A nanobody interface on a YlxR domain protein

An arginine on a helix near the C-terminus marked one edge of the site, offering both a positive charge and a long aliphatic stem beside a patch of leucines. It belonged to the target, a YlxR domain-containing protein from Actinomycetota.

Target sequence: MNRAASSATSQAKSRRTCAGCGRKAPQGELIRFVAHEGALSPARKLPGRGVYTCRRLACFERAAARSAFSRVLRQTVRVDPALRRLYTDANG

Starting nanobody: QLQLVESGGGLVQAGGSMRLSCAASGSIIDYLMGWHRQAPGKQRELVAAIFGGIIIYDDSVKGRFTISRDNTKNTVYLQMNSLKVEDTAVYYCAREDYPVPDADYWGQGTQVTVSS

Folding the sequences together gives this model.
Amino acid sequence: MNRAASSATSQAKSRRTCAGCGRKAPQGELIRFVAHEGALSPARKLPGRGVYTCRRLACFERAAARSAFSRVLRQTVRVDPALRRLYTDANG
Amino acid sequence: QLQLVESGGGLVQAGGSMRLSCAASGSIIDYLMGWHRQAPGKQRELVAAIFGGIIIYDDSVKGRFTISRDNTKNTVYLQMNSLKVEDTAVYYCAREDYPVPDADYWGQGTQVTVSS
């Protein structure tokens, strides 16, 4: 919908690329990770460079298998398998 | 709807200890749970967060604060040791619903005041 151009344009400017599938989407549609003490960390509110995936588990698994998290974050990060539990569950 | 209720705050002397609790009305196991704080005139800042075996601390509290949780009681704890005057703030518990966009839950907060 074409509401005020500034509002629509501002939301489009906050888009990020999924490290799994390459889809570009507004940040709110993606899961954000940062590097924290050498580990991939799900902390939407931590400062710093972020890496993003779609909410789909397949995107997380693809990014992990291709070492995309470390590449995008420009440092090696450990990827805890428990992070998969952030994906796919309906959580109210 | 999820409710988060903080407790355990109060007045404490510098160097002292305090334990905060956050009781959730629903499951916390698959969510990033965190403690945030807001001092007067400042922005709310992350203090500590926990997801599974992943634990995150702000640098200003590392070594002094410990976050933990009891999934069977749906409760998150923040053990605060070696408290400093600058730790004075309202402390909020939060559940971040990463799979659901823009769906964060916050408690009402509990005041922690550290006196010299």

All structures and effects on binding were a model's predictions, presumably sensible but never measured. Residues were numbered sequentially along each chain, without an antibody scheme. Each round was compared with the current lead, initially the starting nanobody.

Round 1 introduced F51V+G52D+V100L. In CDR2, Phe51 had rested on target Ala82, Leu83, Arg85 and Leu86, while Gly52 grazed target Arg85 and Val100 of CDR3 grazed target Arg55. The combination was predicted to impair binding severely, and no reliable pose emerged. A smaller side chain may have left the helix poorly covered, although the three substitutions could not be separated.

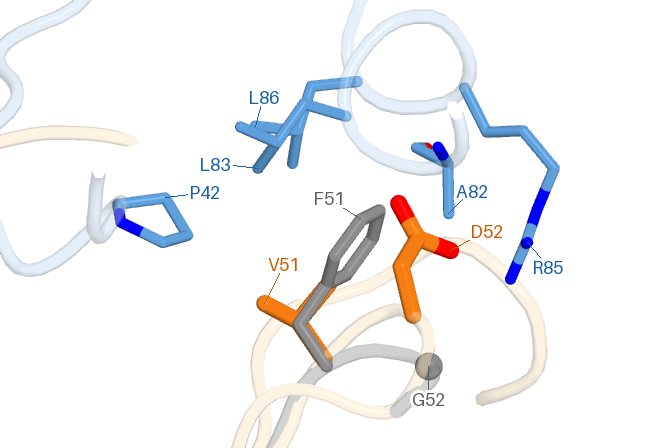
F51V+G52D laid onto the earlier pose, with old side chains gray, new ones orange, and target residues, including Leu83, Arg85 and Leu86, blue. Only one of the repeated predictions is pictured each time, with dashes for its possible hydrogen bonds; the text counts only contacts that most of the models share.

In round 2, Y31Q+I54Y replaced a CDR1 tyrosine with no stable target contact and a CDR2 isoleucine lying against target Pro42, Asp80 and Leu83. The predicted effect was strongly negative. The nanobody could not be placed with confidence, perhaps because tyrosine was too large for the space at position 54.

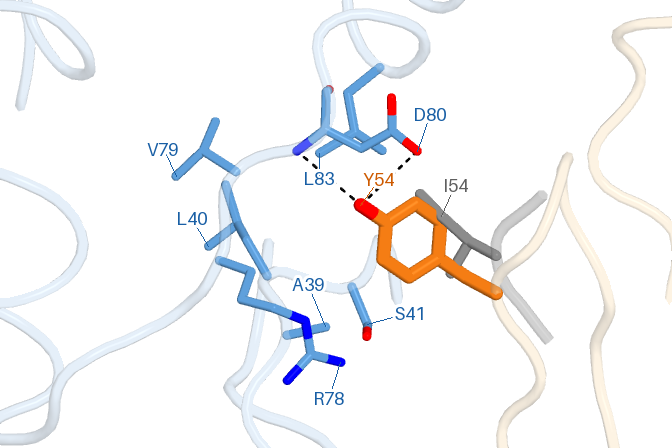
I54Y near target Ser41, Asp80 and Leu83.

Round 3, Y31N+F51I+G52D, altered the same CDR1 tyrosine and the two CDR2 residues facing the target helix around Arg85. It was expected to hurt greatly and yielded no dependable pose. As in round 1, a branched aliphatic residue replaced the ring and an aspartate appeared beside it, so either could have been responsible.

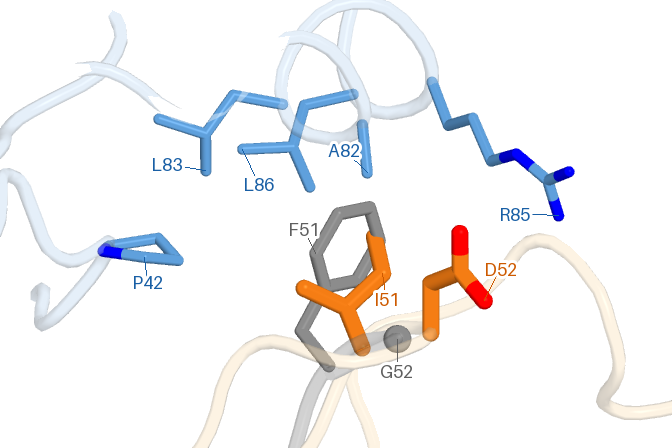
F51I+G52D beside target Ala82, Leu83, Arg85 and Leu86.

R95Y, in round 4, changed an arginine at the base of CDR3 that had no lasting contact with the target. It was predicted to be tolerated, without benefit, and was not kept. The tyrosine likewise stayed clear of the target, which probably explained the indifference.

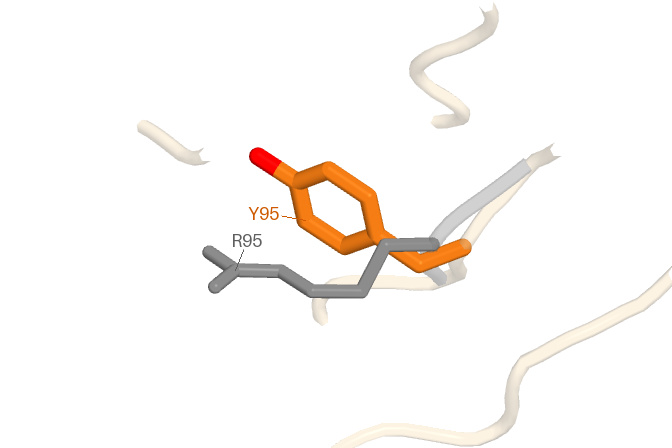
R95Y, with the old binder laid onto the new pose.

Round 5 combined I56F+P99D+P101Y. Binder Ile56 had lain against target His36, Ser41 and Leu46. Pro99 had touched target Leu86 and hydrogen-bonded through its backbone to target Arg55, on which Pro101 also rested. The variant was far inferior by the score, and its placement was uncertain. Removing two prolines may have loosened CDR3, though crowding at position 56 was also plausible.

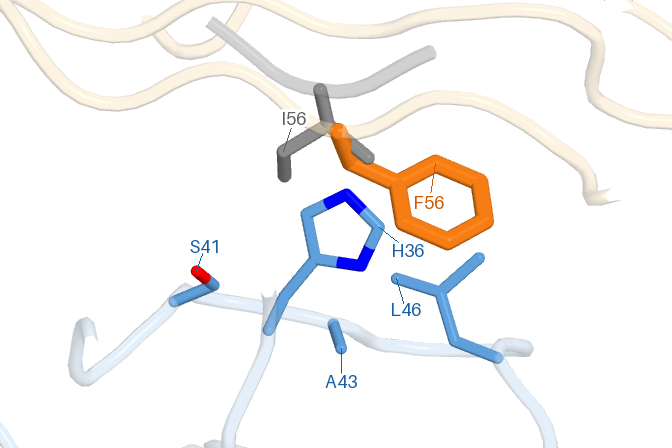
I56F among target His36, Ser41, Ala43 and Leu46.

Round 6 made Y31V+Y98E. Unlike the unengaged Tyr31, binder Tyr98 had nestled among target Ile31, Pro42, Ala43, Arg44 and Leu86, hydrogen-bonding to the backbone of Arg32, Ala43 and Arg44. The pair was predicted to be damaging. No trustworthy pose remained, and the cost of burying a carboxylate in a largely nonpolar pocket was a likely cause.

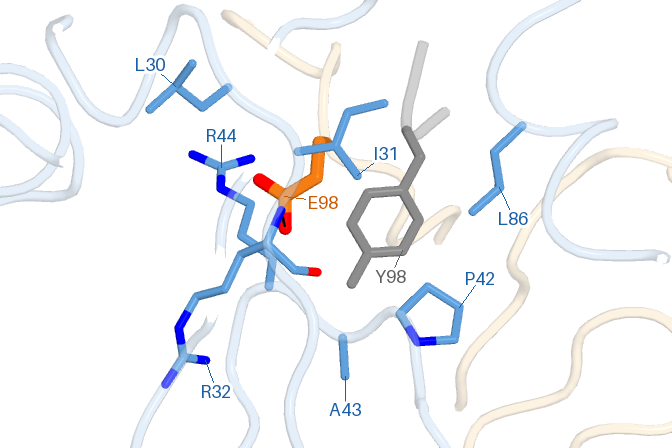
Y98E with target Ile31, Pro42, Arg44 and Leu86.

In round 7, I29F replaced a CDR1 residue whose backbone hydrogen-bonded to target Arg85. The predicted effect was neutral. Phenylalanine kept that bond and added packing against the arginine, while packing on target Arg55 passed from binder Pro101 to Pro99. A backbone bond presumably depended little on the side chain, and the current lead kept its isoleucine.

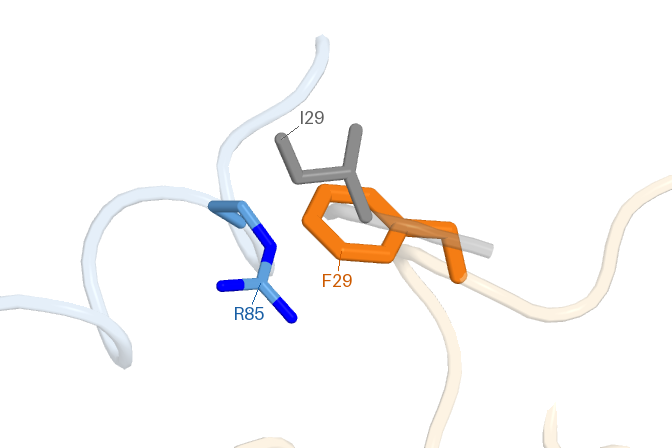
I29F next to target Arg85.

Round 8 tested I29D+E96D, changing that isoleucine again along with a CDR3 glutamate that skirted target Arg44 and Lys45. It was expected neither to help nor to hurt, and was not adopted. Asp96 formed a salt bridge with target Arg44, but Asp29 lost the bond to target Arg85, so gain and loss may have cancelled.

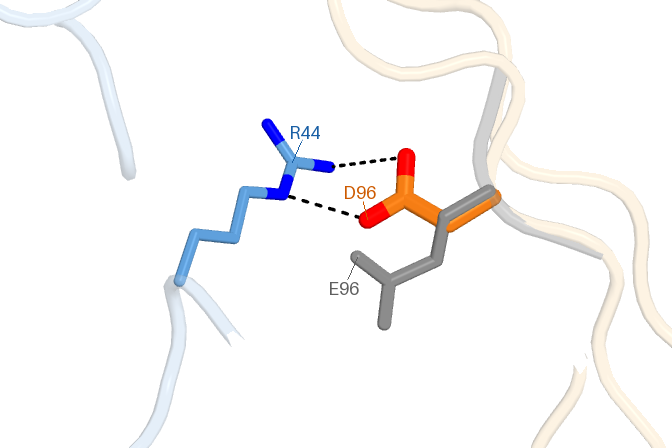
E96D and target Arg44, with the old binder laid onto the new pose.

Round 9 brought I28V+V100L+A103L. Of the old residues only Val100 had reached the target, brushing Arg55. The variant was level with the current lead by the score, so the starting sequence remained in place. Leu100 made only glancing contact with target Arg44 and Arg55, and the bond from binder Ile29 to target Arg85 disappeared. The added leucines apparently found little to cover.

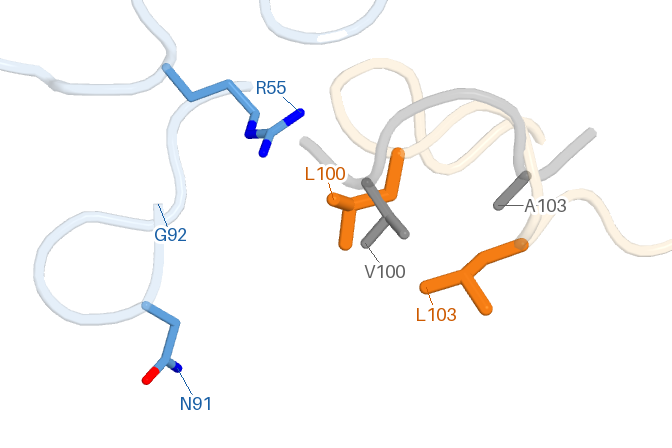
V100L+A103L with target Arg55, Asn91 and Gly92.

Y98D alone made up round 10, removing the ring seated between target Ile31, Pro42, Arg44 and Leu86. It was predicted to impair binding, and no convincing pose was found. Together with round 6, this suggested that an acid could not stand in for an aromatic residue in that pocket.

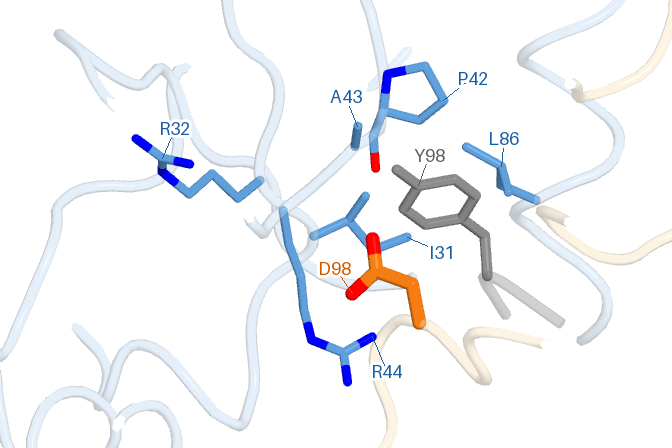
Y98D amid target Ile31, Pro42, Arg44 and Leu86.

Round 11 introduced D30N+G52A. Binder Asp30 had formed a salt bridge with target Arg85, which Gly52 only grazed. The pair was predicted to improve binding, and the variant became the current lead. Asn30 hydrogen-bonded to that arginine, Ala52 lightly touched it and target Ala82, and binder Arg69 no longer lay close to it. Relief of this repulsion, or a stiffer CDR2, may have helped, but neither substitution was tested alone.

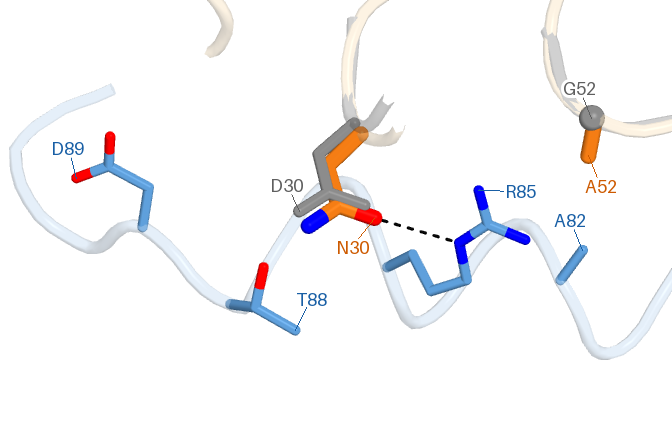
D30N+G52A near target Ala82, Arg85, Thr88 and Asp89.

Round 12, N30D+F51L+A52G, reversed both of those substitutions near target Arg85 and replaced the ring covering target Leu83, Arg85 and Leu86. The predicted effect was negative. The pose shifted and the salt bridge returned, but Leu51 no longer packed against target Leu83. The reversions could have accounted for the decline, so the leucine's share remained uncertain.

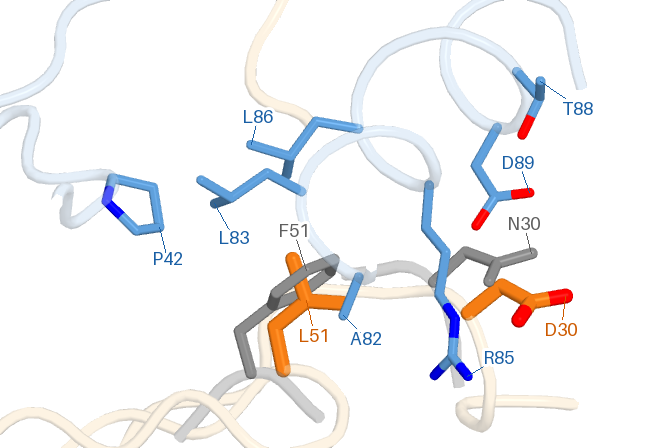
N30D+F51L with target Leu83, Arg85 and Leu86.

Round 13 altered CDR3 with D97N+Y98F+P99A. In the current lead, Asp97 grazed target Arg44, Tyr98 leaned on that arginine and bonded to its backbone, and Pro99 contacted target Ile31 and Arg55. The set was predicted to be advantageous and was carried forward. In a shifted pose, the Asn97 backbone bonded to target Arg44 and Ala99 met target Tyr87. Phe98 settled among target Ile31, Pro42, Arg44 and Leu86, taking over the proline's backbone bond to target Arg55. A ring without a hydroxyl, on a more pliable loop, may have seated better, though the credit belonged to the whole set.

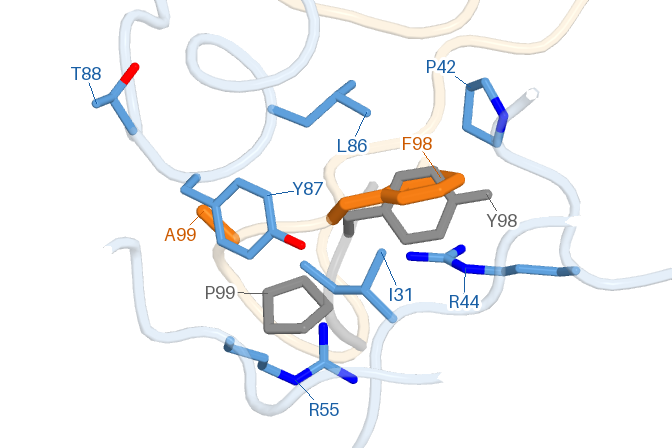
Y98F+P99A among target Ile31, Pro42, Arg44, Arg55, Leu86 and Tyr87.

In round 14, Y57F removed the hydroxyl from a CDR2 tyrosine that scarcely reached target His36. The variant was inferior by the score and was dropped. Phenylalanine made the same marginal contact, so the interface offered no explanation.

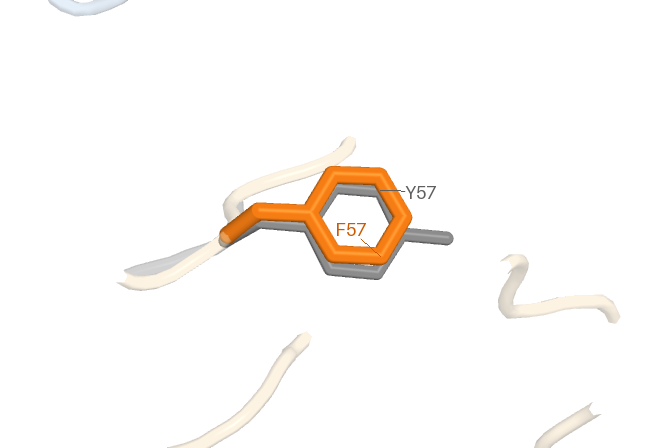
Y57F in the binder's CDR2.

Round 15, I55V, shortened another CDR2 residue on the fringe of target His36. It was predicted to leave binding essentially unchanged and was not retained. Valine brushed the same histidine, suggesting that the extra carbon had contributed little.

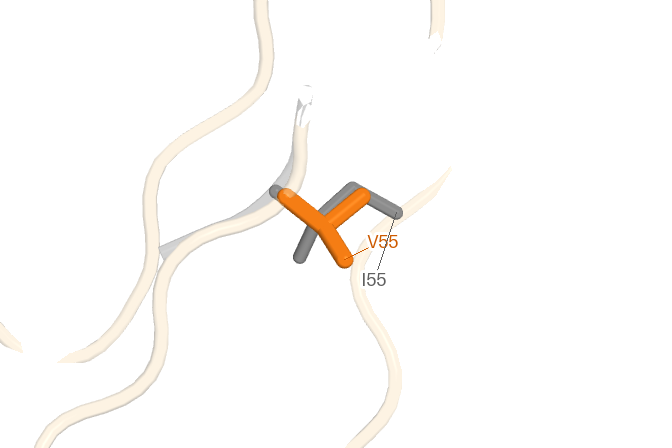
I55V in the binder's CDR2.

Round 16 made A103S, at a CDR3 alanine with no persistent target contact. It was expected to help greatly and entered the current lead. Serine also stayed off the target. Elsewhere, binder Ile29 gained packing on target Arg85 and Phe98 on target Ala43, while Asn30 lost its bond to target Arg85 and Leu32 its contact with target Pro42. An indirect effect on loop shape was possible, but these exchanges did not explain so large a gain.

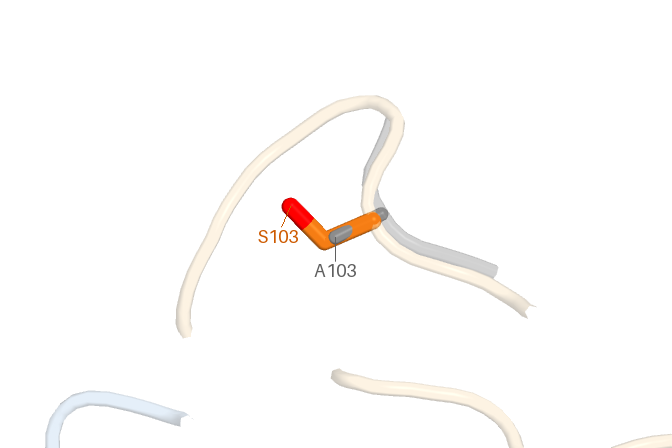
A103S in the binder's CDR3.

In round 17, F98Y restored the hydroxyl to the ring enclosed by target Ile31, Pro42, Ala43, Arg44 and Leu86. This was predicted to impair binding. Tyrosine regained a hydrogen bond to the backbone of target Arg44 but lost packing against Ala43 and Leu86. In this loop, fuller nonpolar contact seemed to be worth more than the extra bond.

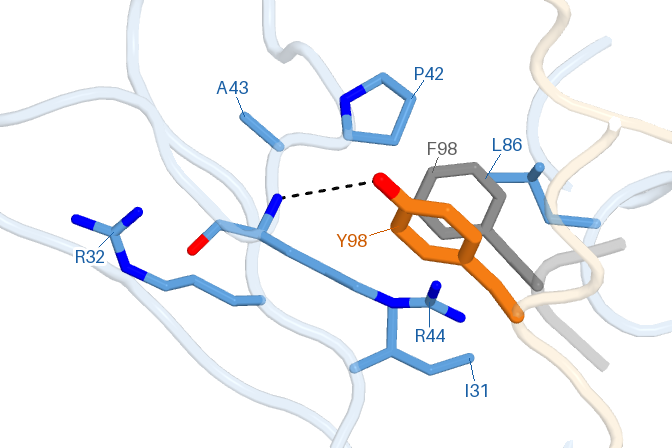
F98Y with target Ile31, Pro42, Ala43, Arg44 and Leu86.

The best design was therefore that of round 16, carrying D30N+G52A+D97N+Y98F+P99A+A103S. It was far superior to the start by the score, and its interface was modelled with confidence.

Final sequence: QLQLVESGGGLVQAGGSMRLSCAASGSIINYLMGWHRQAPGKQRELVAAIFAGIIIYDDSVKGRFTISRDNTKNTVYLQMNSLKVEDTAVYYCARENFAVPDSDYWGQGTQVTVSS

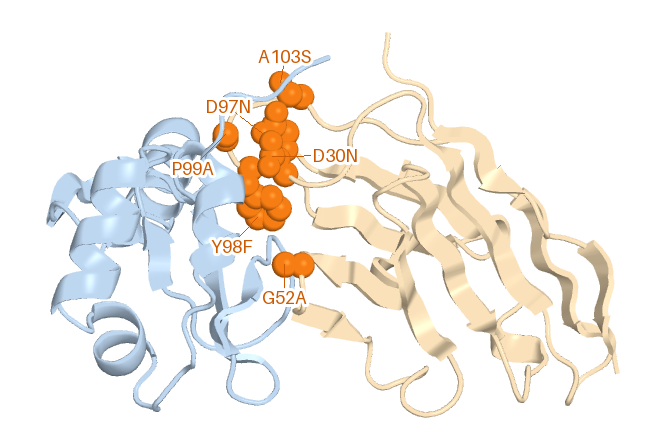
The final complex, with the target pale blue, the binder pale orange, and side chains that differ from the start as orange spheres.

Overall, the predictions favored a binder built around two aromatic residues: Phe98 in the pocket formed by target Ile31, Pro42, Ala43, Arg44 and Leu86, and Phe51 across the target helix, although position 51 was never varied alone. Binder Ile54 and Ile56 extended this nonpolar surface toward target Ser41 and His36. At the rim, binder Ile29 and Asn30 lay against target Arg85, while Glu96 and Asp104 formed salt bridges with target Arg44. The predictions also favored Ser103 and Tyr57 for reasons the contacts left open and, within combined substitutions, asparagine at binder positions 30 and 97 and alanine at 52 and 99. They disfavored an acid at position 98, as well as combinations that shrank Phe51 or put aromatic bulk at 54 or 56. Despite the target's many arginines, an added salt bridge did not assure better predicted binding.